Editing a minibinder against a Microbulbifer histidine triad protein

A phenylalanine sits in a loop of the histidine triad nucleotide-binding protein from Microbulbifer, a few residues ahead of the histidines that give the family its name. That loop, some strand residues and a short helix near the N-terminus made up much of the site considered here. All structures and effects were computed rather than measured, with each outcome resting on a score for the predicted interface.

Target sequence: MSKPSVFSRIIAGEVEADRVFEDEQCIVIRDRAPKAPTHLLIIPKKPLVNLLDAGAEDKPLLGHLLWVAAEMGRRLELDGYRLVMNNGPDAGQTVFHMHIHLLANRKMREQDLAE

Starting binder sequence: SNLSVEEKIEIAEDVVDQLQEAYDKGHDKIPDYAAALYKGVFEDLADIFEEKLGDKSLKKLIEEFAKSKSLKEKIKVAKKILEESKKLYEKLNQ

Computed backbone of the complex, before any changes:
């Protein structure tokens, strides 16, 4: 990877963000333009572009990201939340550093998944 | 941030490249969270040049960036911000 993403710059402390959690493998920041009353971004420190960029050696990291999402749900006492990962440009990915959206405290229905 | 002005310009260059990459991959807009993060990168530079040179031109361009609705227009304005930042940096080094 020839250039750091904006998320890599945030991880390095070079760009400011509202960090709510950090460990050795990831950070969690609040989205500055939230789509729900609770909108977090869970971002691995390893600069994988998306799931297609992950190898088998990344399975523990991927599992950890989901574990961190669950931990945010516990700490914030969320009754329910939706996790969204836009995998690739055709799915709406525009920042090419893997991140998971956690959306909560808004009514979300199964029938709205494609919308 | 404790980065040098030169390093902050490098980050701004990366922002322009990331906007261009999204456009080249077929997007006509970027999500609000990305726009806000990129705006913050430019604001860091604008604050420095206002402090060191009294410059207000970058803040006007940053308002234009924030108001731009299309990715194509955001890239155009971001390139102007980068170009002006490089000129201002040369002034600091004279």
């Amino acid at each position: 990877m020839s250039k750091p993403s904006v998320f890599s710059r945030i991880i390095a402390g070079e760009v400011e963000a509202d960090r709510v959690f950090e460990d050795e493998q990831c950070i969690v920041i609040r989205d500055r333009a939230p789509k729900a009353p609770t909108h977090l971004l869970i971002i691995p420190k390893k600069p994988l572009v998306n799931l297609l960029d992950a190898g088998a050696e990344d399975k523990p990291l991927l599992g950890h990201l989901l574990w961190v999402a669950a931990e945010m749900g516990r700490r914030l006492e969320l009754d329910g939340y939706r996790l969204v990962m836009n995998n690739g440009p055709d799915a709406g990915q525009t920042v090419f550093h893997m991140h998971i959206h956690l959306l909560a405290n808004r009514k979300m229905r199964e029938q709205d998944l494609a919308e | 941030s404790n980065l040098s002005v030169e390093e902050k310009i490098e980050i701004a260059e990366d922002v322009v490249d990331q906007l261009q990459e999204a456009y080249d991959k077929g997007h006509d807009k970027i999500p609000d969270y990305a726009a806000a993060l990129y705006k913050g990168v430019f604001e860091d530079l604008a604050d420095i040049f206002e402090e060191k040179l009294g410059d207000k031109s970058l803040k006007k361009l940053i308002e234009e960036f924030a108001k731009s609705k299309s990715l194509k227009e955001k890239i155009k304005v971001a390139k102007k911000i980068l170009e002006e930042s490089k000129k201002l940096y040369e002034k600091l080094n004279q």

The 94-residue binder met the target mainly through its first two helices and the loop between them. Each step edited the best binder so far, called the parent sequence, and was compared with it.

Step 1 changed Q to E at position 18, and predicted binding was far stronger. In the binder's first helix, Q18 had rested against target S5 and hydrogen-bonded to the backbone of P4 and V6. E18 kept the S5 contact and the bond to V6, and also packed against V6. Target V6 lies at the start of a helix, where free backbone NH groups generally welcome a negative charge, which may explain the gain. The edit was carried forward.

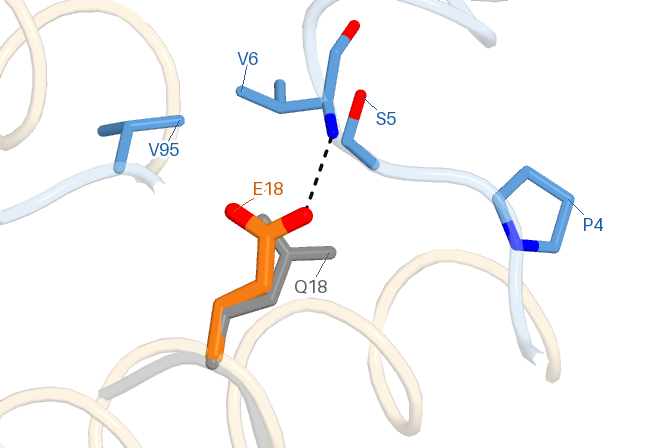
Q to E at position 18, with the old side chain in gray, the new one in orange and target P4, S5, V6 and V95 in blue. These views use one predicted model apiece and draw its polar contacts as dashes; the text counts only contacts that most of the models share.

Step 2 combined A to P at position 22 with D to E at position 28, and the pair was inferior by the score. Binder A22 had only grazed target T94 and F96, whereas proline packed against T94, and binder H27 gained a hydrogen bond to the backbone of target P89. Loop position 28 had no lasting contact either way. These contacts did not explain the decline, and the parent sequence stayed.

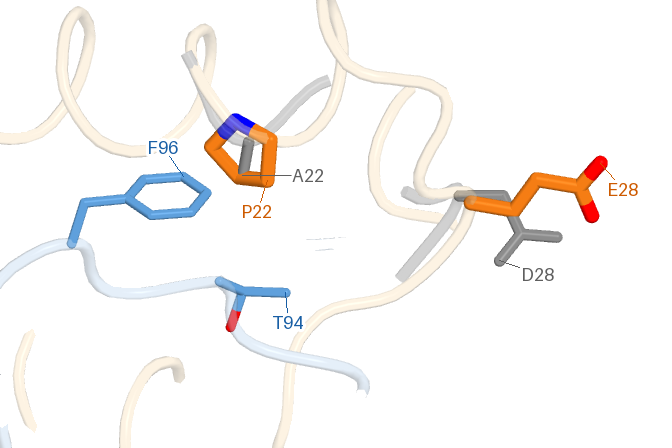
A to P at position 22 and D to E at position 28, with target T94 and F96.

In step 3, D to Y at position 14 and Y to H at position 33 were predicted to be severely damaging. Binder D14 had formed a salt bridge with target R9. Y33, in the second helix, had nestled among target F7, D31, L41, V95 and H101 while hydrogen-bonding to H99. The variant could not be placed reliably on the target. Either the lost charge or the smaller, more polar ring could have been responsible.

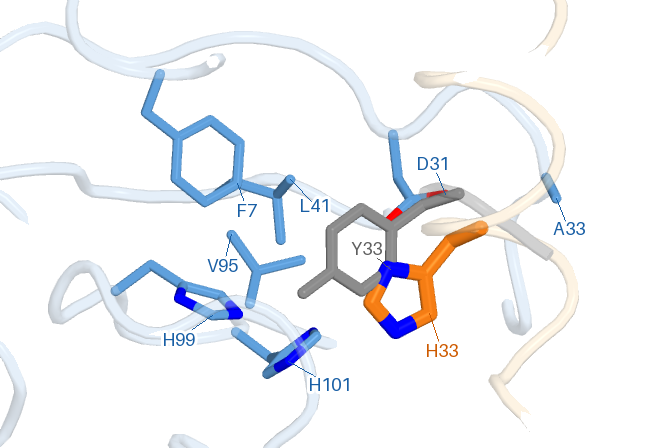
Y to H at position 33, among target residues including F7, D31, L41, H99 and H101.

Step 4 made D to E at position 14 and E to Q at position 18, which weakened predicted binding. Binder E14 preserved the salt bridge to target R9 and touched K3 and P4, while Q18 resumed its original backbone bonds. In light of step 1, losing the charge at position 18 was the likelier cause, although this step did not separate the edits.

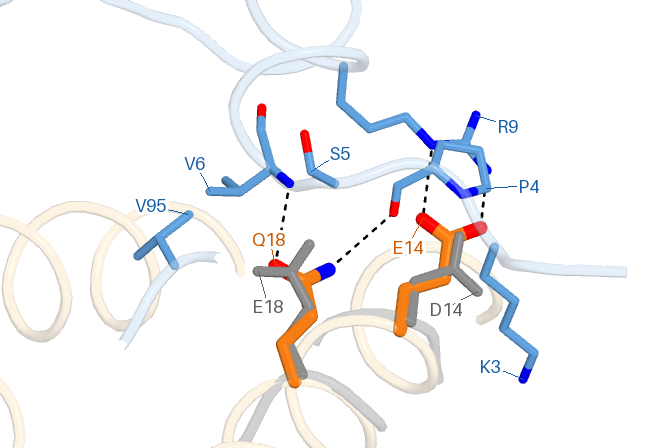
E to Q at position 18 and D to E at position 14, near target K3, P4, S5, V6 and R9.

For step 5, A to V at position 22 and L to F at position 37 gave a design far inferior by the score. L37, in the binder's second helix, had lain against target V6, I10 and R32, and no dependable arrangement emerged for the variant. A rigid ring may have crowded that largely hydrophobic patch, or valine, a poor helix former, may have strained the first helix.

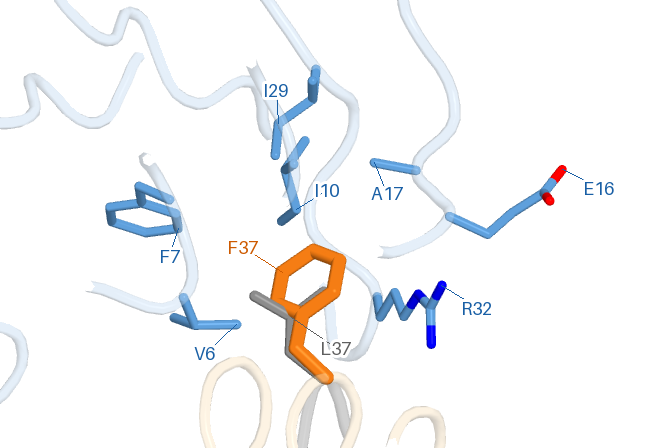
L to F at position 37, with target residues including V6, F7, I10 and R32.

Step 6 paired K to Y at position 25 with H to G at position 27, and predicted binding was much weaker. Binder K25 had leaned on target P89 and F96. H27, in the connecting loop, had touched target P89, G92 and T94 and bonded to the Q93 backbone. The new complex was too uncertain to interpret, but a bulky tyrosine or a loop loosened by glycine could each have disturbed this edge.

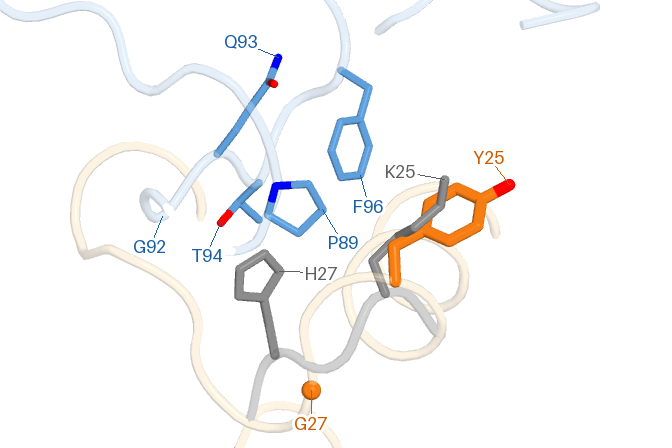
H to G at position 27 and K to Y at position 25, beside target P89, G92, Q93, T94 and F96.

Step 7 paired H to V at position 27 with A to R at position 36, and was predicted to be highly advantageous. Of the histidine's contacts, V27 retained only target T94. In the second helix, A36 had touched target R32, whereas R36 formed a salt bridge with target D31. Binder Y33 shifted its packing from target H99 to H39, binder E21 left target F96, and binder D32 lost its salt bridge to target K35. The new charge pair was a plausible source of the gain, though neither edit was tested alone. Both entered the parent sequence.

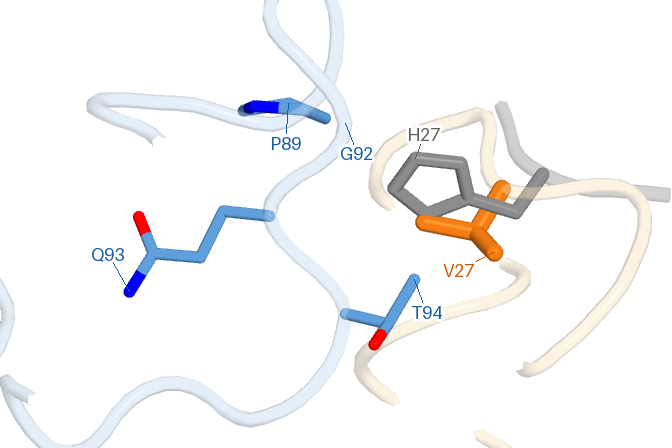
H to V at position 27, beside target P89, G92, Q93 and T94.

In step 8, L to V at position 37 and Y to M at position 38 left predicted binding far weaker. Binder L37 had by then settled against target F7, I10 and I29, with Y38 against target V6. The variant found no convincing placement. Valine's shorter reach and the loss of the aromatic ring may have left this hydrophobic surface poorly covered.

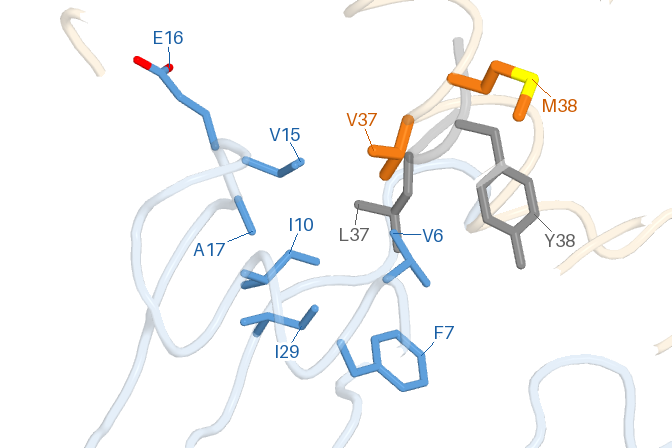
L to V at position 37 and Y to M at position 38, with target residues including V6, F7, I10 and I29.

Step 9 introduced E to R at position 18 and Y to F at position 33, and the result was greatly inferior by the score. Its contacts could not be read with confidence. Arginine reversed the charge facing the backbone of target V6, and phenylalanine lacked the hydroxyl that presumably bonded to target H99, so each edit threatened a separate polar contact.

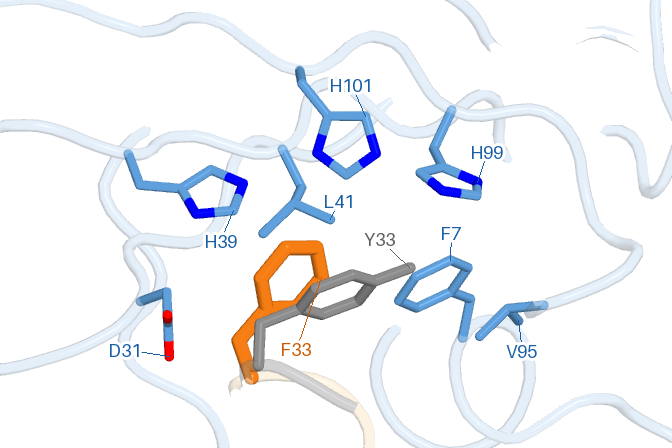
Y to F at position 33, overlaid on the parent's pose, with target residues including D31, H39, L41, H99 and H101.

With P to R at position 31 and Y to W at position 38, step 10 was predicted to be very damaging. Binder P31 had touched target T94 from the loop just before the second helix, and Y38 had covered target V6. No trustworthy complex resulted. Proline may have held the loop in a useful shape, or tryptophan may have been too large.

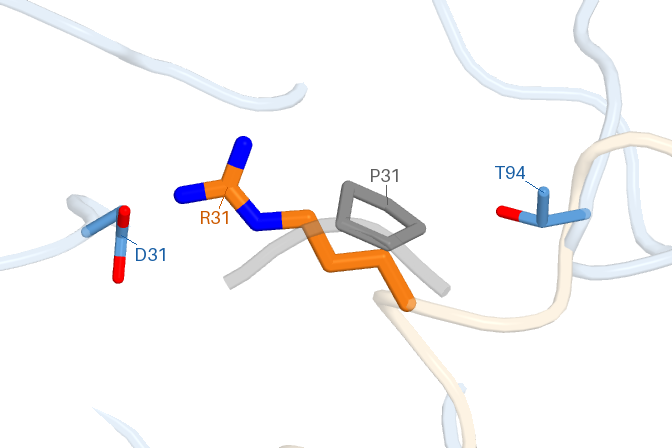
P to R at position 31, overlaid on the parent's pose, with target D31 and T94.

Step 11 tried L to Y at position 3 and K to T at position 25, and predicted binding weakened sharply. L3, near the binder's N-terminus, had contacted target E14, and K25 had lain against target F96. The variant's position was unresolved. Short, branched threonine may have failed to replace the long lysine chain, but an effect of the tyrosine could not be excluded.

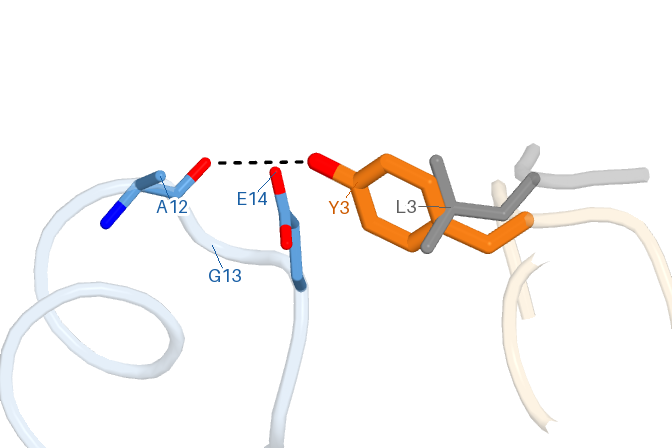
L to Y at position 3, near target A12, G13 and E14.

Step 12 tried A to P at position 22 and Y to F at position 23, and the design was superior by the score. P22 packed against both target T94 and F96, which alanine had only brushed, while position 23 made no steady contact before or after. Binder E21 regained target F96, and binder I30 replaced V27 against target T94. The proline ring may have fitted this target loop more closely. Yet the same edit had been part of a losing pair in step 2, so any benefit may have depended on the surrounding sequence. Both edits were carried forward.

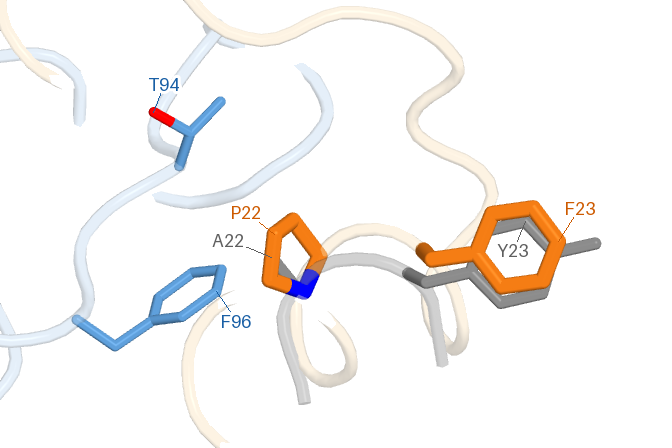
A to P at position 22 and Y to F at position 23, with target T94 and F96.

In step 13, I to L at position 11 and D to E at position 17 were predicted to be strongly damaging. Both lay in the first helix. Binder L11 kept the contact with target R9 and added target E14, while E17 kept the salt bridge to target K3 and packed against it too. The contacts offered no explanation for so large a loss from conservative edits.

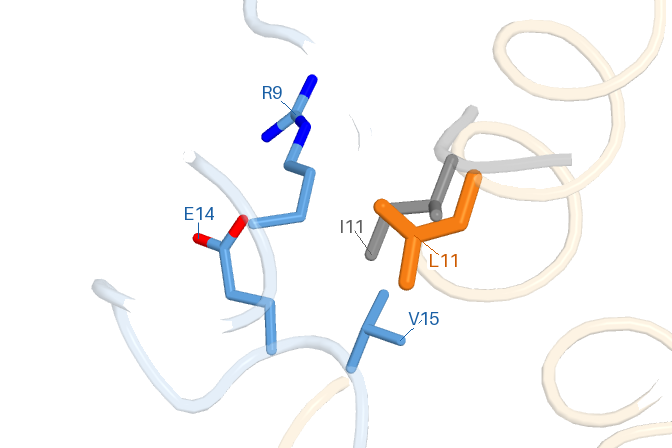
I to L at position 11, near target R9, E14 and V15.

Step 14 changed Y to M at position 33 and R to A at position 36, giving weaker predicted binding. Methionine touched target F7, D31, L41 and H99, but lacked tyrosine's hydrogen bond to H99 and its packing against H39 and H101. Alanine traded the salt bridge with target D31 for contact with R32. Binder L37 also slipped off target I10 and I29. These losses apparently outweighed the restored salt bridge between binder D32 and target K35.

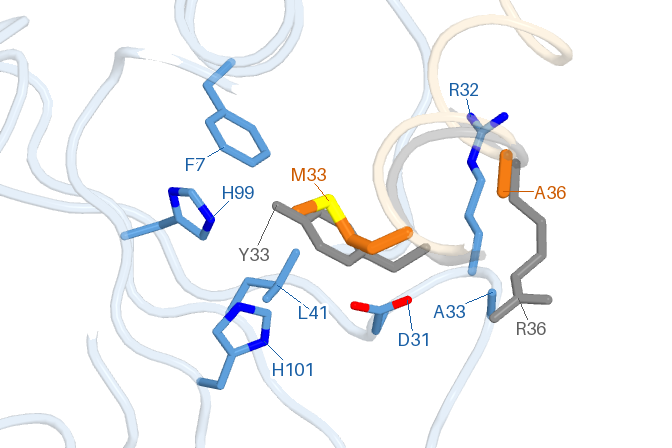
Y to M at position 33 and R to A at position 36, with target residues including D31, R32, L41, H99 and H101.

Step 15, L to I at position 3, was predicted to be tolerated, with essentially no change. Either side chain rested against target E14, suggesting that this peripheral contact was indifferent to where the chain branched. The parent sequence kept its leucine.

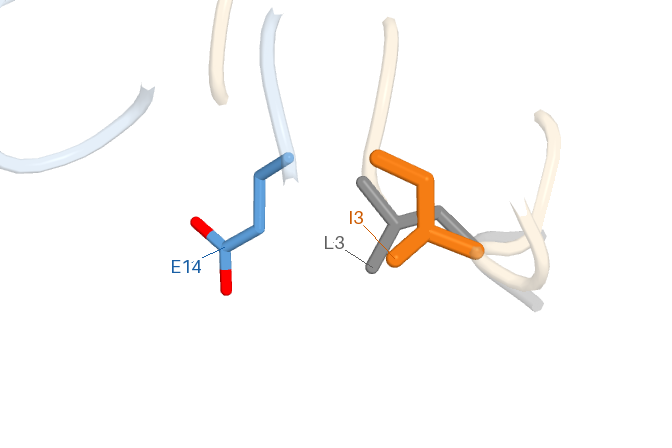
L to I at position 3, beside target E14.

Step 16, I to V at position 30, was about level with the parent sequence by the score. The shorter side chain in the binder's loop no longer held contact with target T94, so that contact probably contributed little. The edit was not adopted.

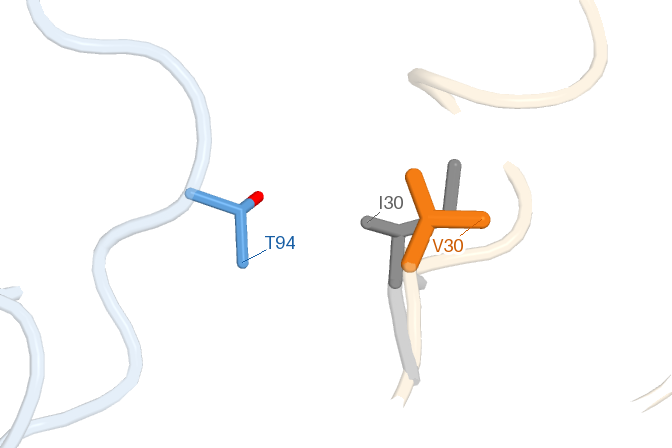
I to V at position 30, beside target T94.

In step 17, P to N at position 22 proved inferior by the score. Asparagine stayed against target T94 and hydrogen-bonded to its backbone, but gave up F96. Packing was also lost between binder E18 and target V6, binder E21 and target F96, and binder I30 and target T94. This single edit suggested that a close nonpolar fit mattered more here than an added hydrogen bond.

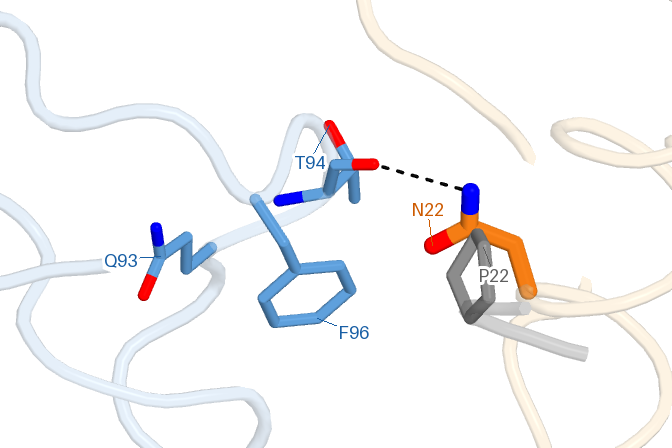
P to N at position 22, with target Q93, T94 and F96.

Step 18 combined E to A at position 18 with V to Y at position 27, and predicted binding was far weaker. Alanine could not supply the side-chain hydrogen bond to the backbone of target V6, and tyrosine put a large ring where valine had only skimmed target P89 and T94. With no reliable model of the complex, either cause remained possible.

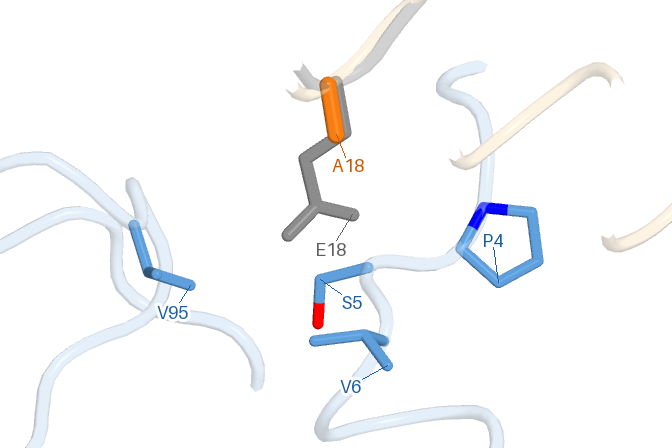
E to A at position 18, overlaid on the parent's pose, with target P4, S5, V6 and V95.

Step 19 made E to D at position 21 and V to A at position 41, a pair far inferior by the score. Binder D21, in the first helix, still touched target F96, and A41, in the second, still touched target V15. Shorter side chains may have packed less snugly, but the unchanged partners did not account for the size of the drop.

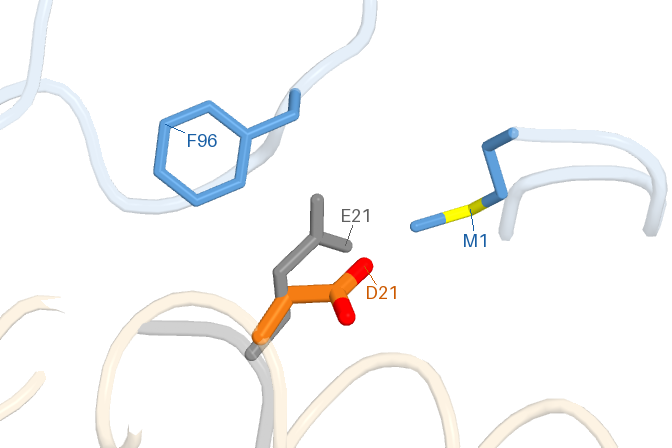
E to D at position 21, with target M1 and F96.

The best design overall came from step 12. It carried E18, P22, F23, V27 and R36 in place of the starting residues, its interface was modelled with confidence, and its predicted binding was far stronger than at the start.

Final binder sequence: SNLSVEEKIEIAEDVVDELQEPFDKGVDKIPDYAARLYKGVFEDLADIFEEKLGDKSLKKLIEEFAKSKSLKEKIKVAKKILEESKKLYEKLNQ

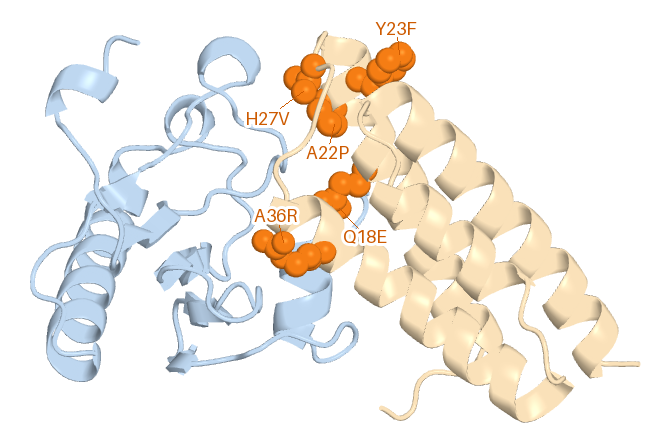
The whole final complex, with the target in pale blue, the binder in pale orange and side chains that differ from the start as orange spheres.

Against this target, the predictions most clearly favored glutamate at binder position 18, facing the start of the target helix at V6. They also favored a design with tyrosine at position 33 among target H39, L41, H99 and H101, and arginine at position 36 beside target D31. Proline at position 22 suited target T94 and F96 better than asparagine did. Around these, the best design used D14 and D17 to meet target R9 and K3, the long E21 and K25 to flank target F96, and L37, Y38 and V41 to cover the target's hydrophobic V6, F7, I10, V15 and I29. Apart from positions 18 and 22, the evidence for these preferences came from paired edits and was less certain.

The predictions tolerated small aliphatic swaps at binder positions 3 and 30. They disfavored designs that removed the charge at position 18, replaced Y33 or K25, resized L37 or Y38, or shortened E21 and V41 together. Even the mild pairing of leucine at position 11 with glutamate at position 17 was one to avoid, and added contacts alone did not ensure stronger predicted binding.